Interviewer: The target is a Bacteroidota protein containing the N-terminal domain of the co-chaperone DjlA, and its partner is a 94-residue minibinder.

Target sequence: MVVNYQRIYEHAGYLFYAIAAADGAIKDAELSVIKDLINKEWLPLEDSTDEFGTDEAHYILMTFDILMDRGLSADEAFEVFKDYFDTHKGAFTEPVRQKIKLTAAAVARAFAGQNKAESRYLKELKKMVG

Starting binder: SDAFLAAKAAEKKAVIKDFMKEESGPNPSAARLEELQRQLAQIVREILAHLRRQGRPLTKAVKRLLRQIVGDRQFMGGGDPLIRAVEELIAASN

Predicted starting complex, target first:
């Protein structure tokens, strides 16, 4: 059974953006690292059968790009994820929850340590998704 | 490789990105969202017509694209007949 998780991946993008933008605007070098990390964790790097770009991470990356262009604040983006998670908990299966937690922690680490806002987001995320 | 299908898949992604951008913006326009829905539906119709003209068995990559289109139904308001056509094509290929 194939279940399409577009909205889940879209909102995962809000979360990852919130963590990356916690210190202010995301720089180009940081953007490259974050996109590589999302691709590594969410897309097969050598799946030759995905010639049409159908992997789920493109919804995450689309959202990230949109929020970058708009300049949404980290707190606003986190609240969008939180509100969606709180109203759709059952759609976030255990494997999805674990991947989200691991990716969020990896994004936070990519910037040579965590600030107070990133630590708060990670703490709240763990409380929400277990 | 199927260059037409690859181009249409890329167009689909671009339209969905535009839809997500408009939907999440400060003053979303219902008229703009409806136009994007129409564009997405047209792309899907072209994909279906192309596959029917080919008459070849669907590859795994094509089936994956079609399943993603089914999941994209939320970006194609009022698209139940079109989505049903996609689902029927997938089922016939099994």
């Amino acid at each position: 059974m194939v279940v399409n998780y577009q909205r889940i991946y879209e909102h995962a993008g809000y979360l990852f953006y919130a963590i990356a933008a916690a210190d202010g605007a995301i720089k180009d070098a940081e953007l490259s690292v974050i996109k590589d990390l999302i691709n590594k964790e969410w897309l097969p790097l050598e799946d030759s059968t995905d010639e049409f770009g159908t992997d789920e991470a493109h919804y995450i990356l689309m959202t990230f790009d949109i929020l970058m262009d708009r300049g949404l604040s980290a707190d606003e983006a986190f609240e969008v994820f939180k509100d969606y998670f709180d109203t759709h908990k059952g759609a976030f299966t255990e494997p999805v929850r674990q991947k989200i937690k691991l990716t969020a922690a990896a994004v936070a680490r990519a910037f040579a340590g965590q600030n107070k806002a990133e630590s708060r987001y990670l703490k709240e995320l763990k409380k929400m998704v277990g | 490789s199927d260059a037409f299908l690859a181009a249409k898949a890329a167009e689909k992604k671009a339209v969905i990105k535009d839809f997500m951008k408009e939907e999440s913006g400060p003053n979303p326009s219902a008229a703009r969202l409806e136009e994007l829905q129409r564009q997405l539906a047209q792309i899907v119709r072209e994909i279906l017509a192309h596959l029917r003209r080919q008459g070849r068995p669907l590859t795994k990559a094509v089936k994956r694209l079609l399943r993603q289109i089914v999941g994209d139904r939320q970006f194609m308001g009022g698209g139940d007949p079109l989505i049903r056509a996609v689902e029927e094509l997938i089922a016939a290929s099994n």

What is the site like?

Designer: Binder helices 1 and 3 lie against a helical surface bearing target Y59, M62, I66 and R70, and an acidic loop carrying target F52. Every structure and binding outcome here is a prediction, not a measurement.

Interviewer: How does the binder replacement pair S1->Q/S24->E affect the favourability of binding?

Designer: It is predicted to fall sharply. Binder S1 only grazes target E51, while S24 hydrogen-bonds to target R70. The variant has no reliable bound arrangement, so I cannot apportion the damage.

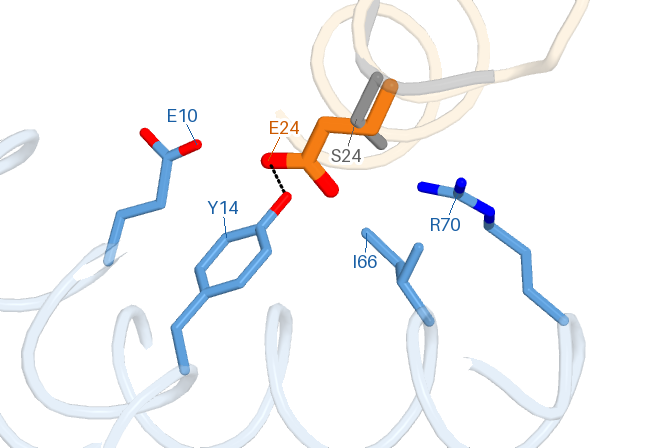
S24->E with target E10, Y14, I66 and R70, showing the old side chain in gray, the new in orange and target residues in blue. Here and below, any dashes link polar atoms that lie close in one sampled model; a bond that most other predictions lack is treated as absent in the text.

Interviewer: With K17->Y, would the binder hold on more firmly?

Designer: Yes, far more firmly in the prediction. The helix 1 lysine lies against target M62 and I66 and forms a salt bridge with D65. Tyrosine touches all three and hydrogen-bonds to D65, so its ring probably suits this hydrophobic patch with a polar edge. Binder K21 also gains a salt bridge to target D69. This becomes the working design.

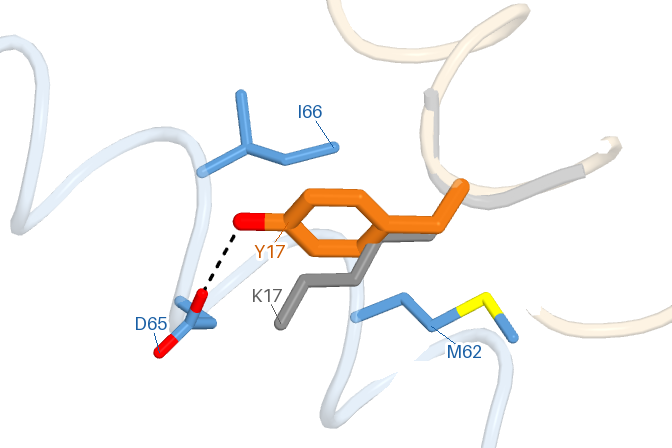
K17->Y with target M62, D65 and I66.

Interviewer: Does A6->S/R64->W make it a weaker binder?

Designer: Yes, much weaker as modelled. Binder A6 rests on target F52, and R64, in helix 3, on target T54. With a polar serine and a bulky tryptophan there, no convincing complex emerges, and either could be responsible.

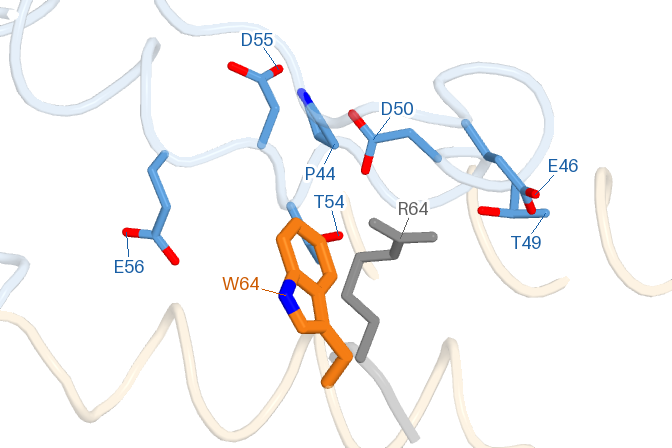
R64->W, overlaid on the earlier pose, with target E46, D50, T54 and D55.

Interviewer: Is A9->D/D72->M a help, a hindrance or neither?

Designer: A large predicted hindrance. Binder D72 hydrogen-bonds to target Q6 and Y59, which methionine merely brushes. Binder position 9 still touches target F52, but binder A6 and V62 lose that ring. Both the missing hydrogen bonds and a charge beside an aromatic surface may contribute.

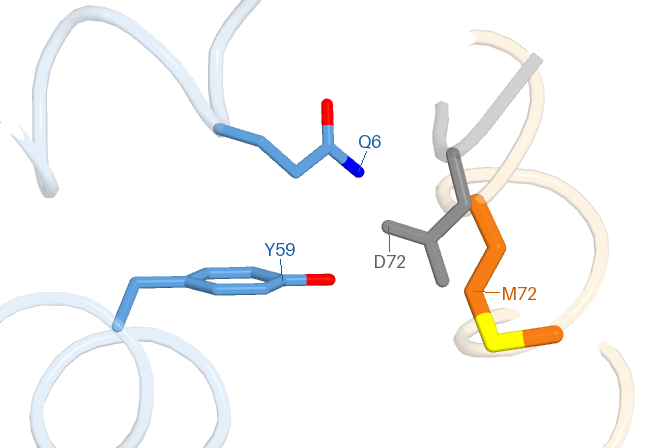
D72->M with target Q6 and Y59.

Interviewer: What happens to the favourability of binding with Y17->R/A61->R?

Designer: Computed favourability drops steeply. Arginine at binder 17 keeps target M62 but gives up D65 and I66, and the bridge from binder K21 to target D69 goes. Arginine at binder 61 retains target F52 and adds a salt bridge to E51, apparently too little to compensate.

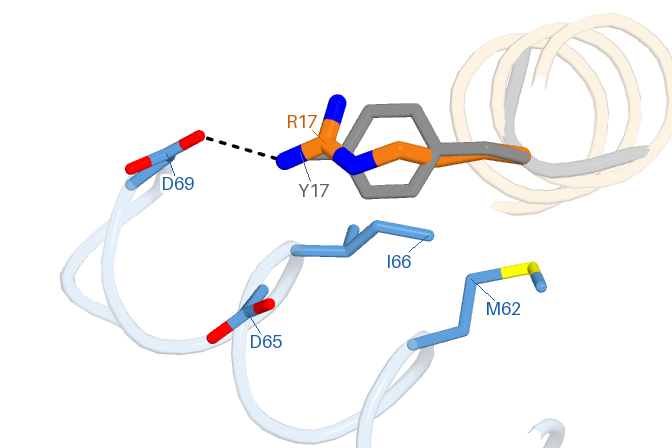
Y17->R with target M62, D65, I66 and D69.

Interviewer: Would A61->K/Q68->F give a firmer hold?

Designer: No, a far looser one is expected. Binder A61 sits against target F52, while Q68 makes hydrogen bonds involving backbone with target Q6 and T54 and touches Y59. The variant cannot be placed with confidence, leaving its contacts unknown.

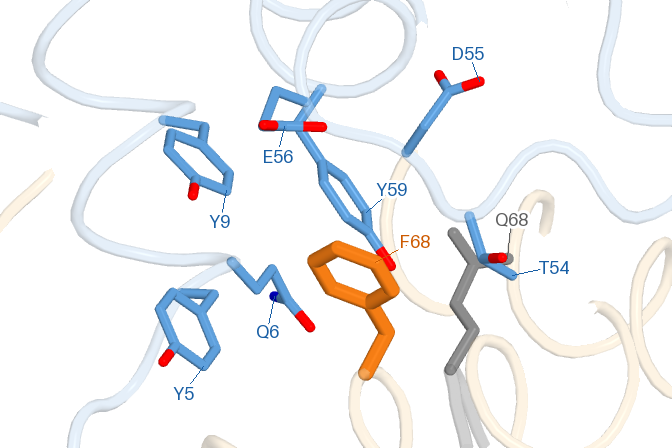
Q68->F with target Q6, T54, D55 and Y59.

Interviewer: Does M20->L/R64->E weaken binding?

Designer: Yes, greatly, by the prediction. Binder M20 spans target E10, M62 and T63, and R64 meets target T54; the variant has no dependable pose. Branched leucine may fit less well, or the acidic loop may repel glutamate, but the pair does not separate these ideas.

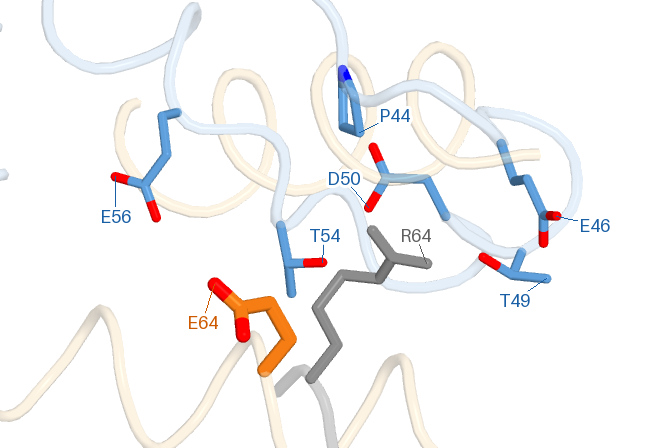
R64->E, overlaid on the earlier pose, with target E46, D50, T54 and E56.

Interviewer: What is your verdict on Q68->F alone?

Designer: A major hindrance to modelled binding, again without a trustworthy complex. Phenylalanine's side chain cannot reproduce glutamine's hydrogen bond to the backbone of target T54, which may explain it. This replacement is harmful without A61->K, whose own effect stays unknown.

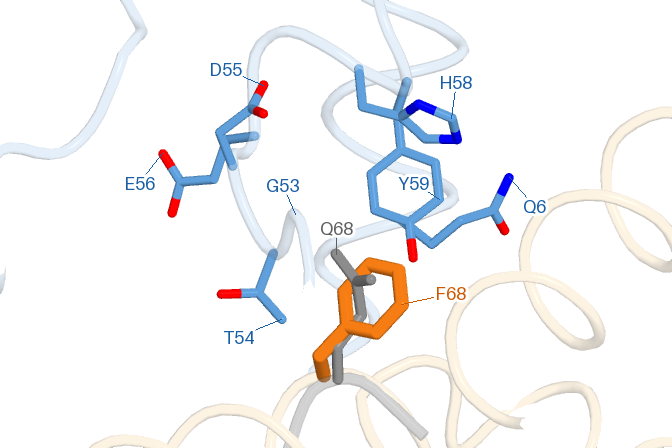
Q68->F with target Q6, T54, H58 and Y59.

Interviewer: How does S24->Y/L65->V change the favourability of binding?

Designer: It goes far down in the prediction. Binder S24 bonds to target R70, and L65 covers target F52 and T54. No clear binding mode survives. Tyrosine may crowd its site or valine may fall short of the loop; I cannot say which.

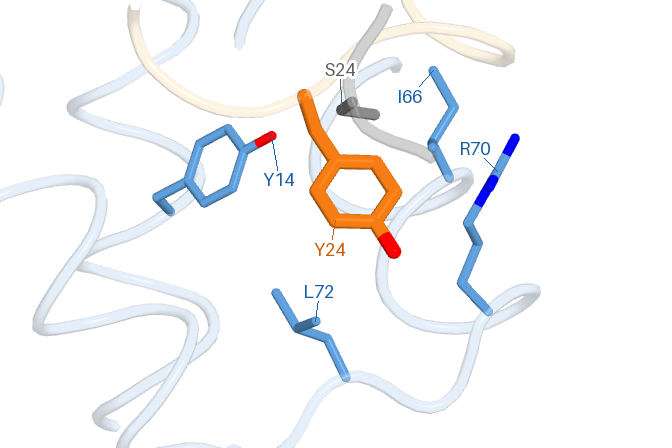
S24->Y with target Y14, I66, R70 and L72.

Interviewer: Would the binder grip more tightly with R64->A?

Designer: No, its expected grip is much poorer. Alanine removes the long side chain that reaches target T54, and the binder's placement becomes uncertain. This single replacement suggests that reach, positive charge or both matter beside the acidic loop.

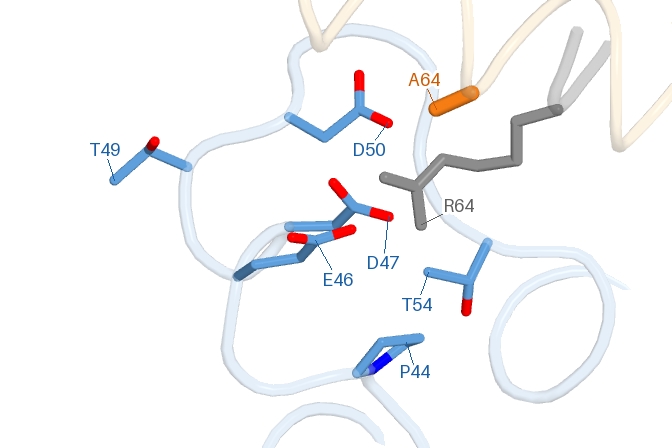
R64->A with target E46, D47, D50 and T54.

Interviewer: Is the binder weaker with A61->P?

Designer: Yes, it is predicted to be far weaker. Alanine touches target F52, whereas the proline variant finds no reliable position. Proline lacks an amide hydrogen and restricts the backbone, so it may disturb how helix 3 meets the loop.

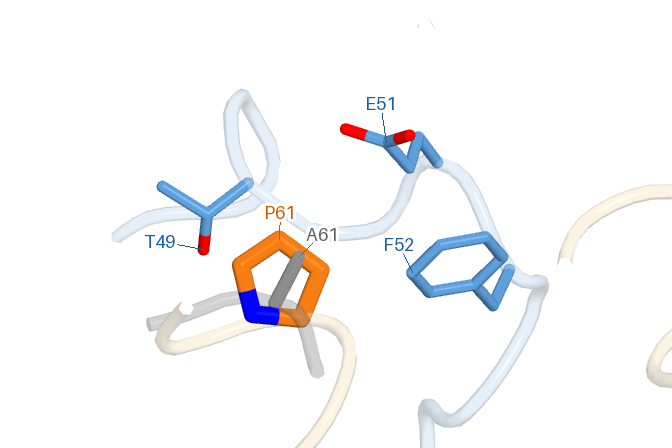
A61->P, overlaid on the earlier pose, with target T49, E51 and F52.

Interviewer: Does S24->T help, hinder or do neither?

Designer: It severely hinders computed binding. Serine hydrogen-bonds to target R70, and although threonine keeps a hydroxyl, no credible complex results. Glutamate, tyrosine and threonine are all larger than serine, so space may be tight, though only threonine appears alone.

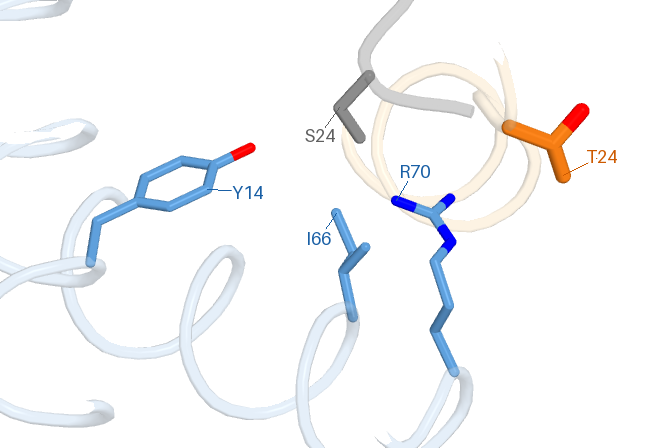
S24->T, overlaid on the earlier pose, with target Y14, I66 and R70.

Interviewer: How does binding favourability respond to A3->P/R64->K?

Designer: It is predicted to rise. Binder position 3 has no lasting contact either way, and lysine keeps arginine's charge and its contact with target T54. Elsewhere, binder G71 and F75 gain backbone hydrogen bonds to target N4 and R7, while Q68 loses target Q6 and Y59. The interface may settle differently, but neither replacement earns sole credit. Both join Y17 in the working design.

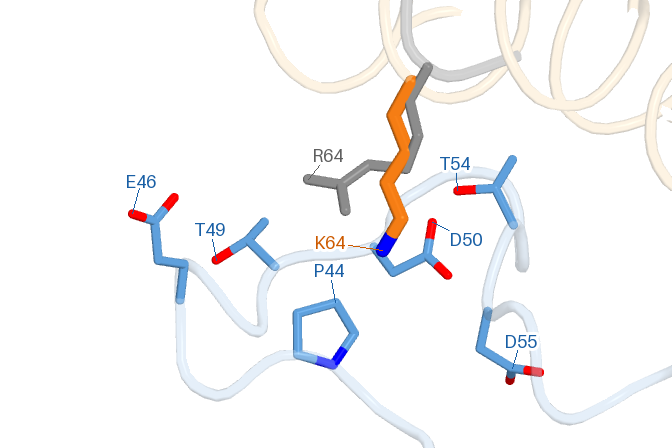
R64->K with target E46, D50, T54 and D55.

Interviewer: Would V70->I make the hold firmer?

Designer: No, the modelled hold is less firm. Neither valine nor isoleucine at this helix 3 position consistently touches the target, so the contacts do not explain it.

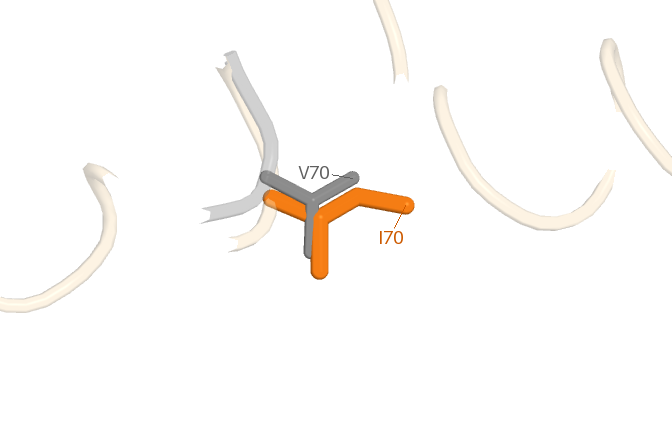
V70->I, with no target residue near enough to draw.

Interviewer: Does A9->Y make a weaker binder?

Designer: No, a stronger one in the prediction. Like alanine, tyrosine lies against target F52, but it also hydrogen-bonds to that residue's backbone, plausibly anchoring helix 1 to the loop. Binder I16 gains contact with target M62, while binder L5 and V62 lose target F52. The working design takes on Y9.

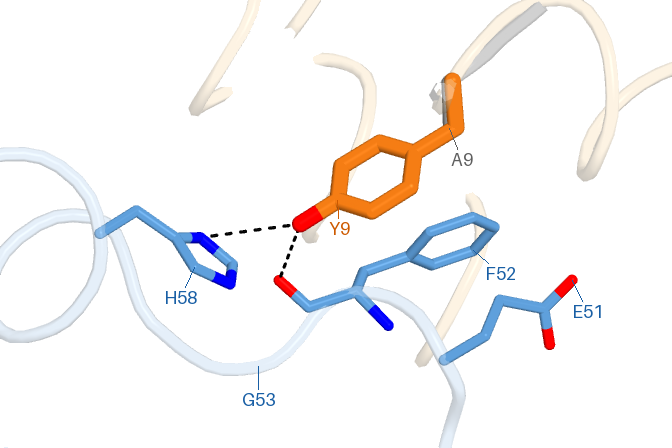
A9->Y with target E51, F52, G53 and H58.

Interviewer: And F75->W: help, hindrance or neither?

Designer: A large hindrance, as computed. The helix 3 phenylalanine nestles among target Q6, R7, E10 and Y59, with a backbone hydrogen bond to R7. Tryptophan keeps only Q6 and Y59, suggesting that the larger ring does not seat as well. F75 stays.

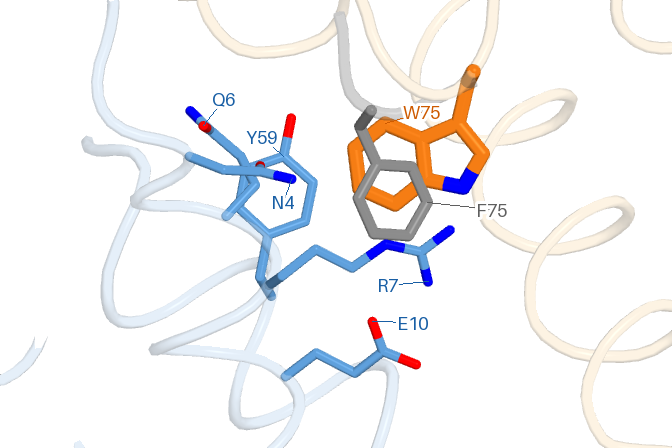
F75->W with target N4, Q6, R7, E10 and Y59.

Interviewer: Which design ranks highest overall?

Designer: The one carrying A3->P/A9->Y/K17->Y/R64->K, predicted to bind far better than the start, with a confidently modelled interface.

Its sequence: SDPFLAAKYAEKKAVIYDFMKEESGPNPSAARLEELQRQLAQIVREILAHLRRQGRPLTKAVKKLLRQIVGDRQFMGGGDPLIRAVEELIAASN

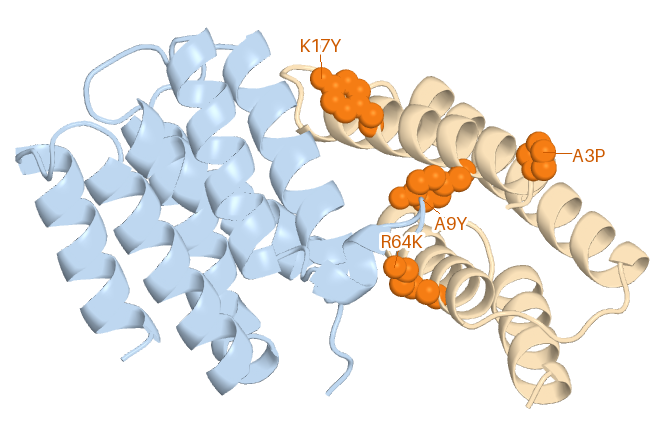
The whole final complex, with the target pale blue, the binder pale orange and side chains that differ from the start as orange spheres.

Interviewer: What does this target want from a binder?

Designer: On binder helix 1, the predictions favor tyrosine at 9 against target F52 and at 17 over target M62 and I66, with hydrophobic I16 and M20 covering target Y59 and M62. Polar contacts border these: binder K21 pairs with target D69, E23 with target R7, and a small serine at 24 with target R70.

On helix 3, they favor alanine at 61 and leucine at 65 beside target F52, and a long positive side chain at 64, where the final lysine forms salt bridges with target D47 and D50. Binder Q68 supplies a hydrogen bond to the target loop's backbone, D72 one to target Y59, and F75 a ring of suitable size.

They disfavor threonine at binder 24, proline at 61, alanine at 64, phenylalanine at 68, tryptophan at 75 and, less strongly, isoleucine at 70. Acidic side chains at 9 or 64 and arginine at 17 also look risky, though that evidence comes only from paired replacements.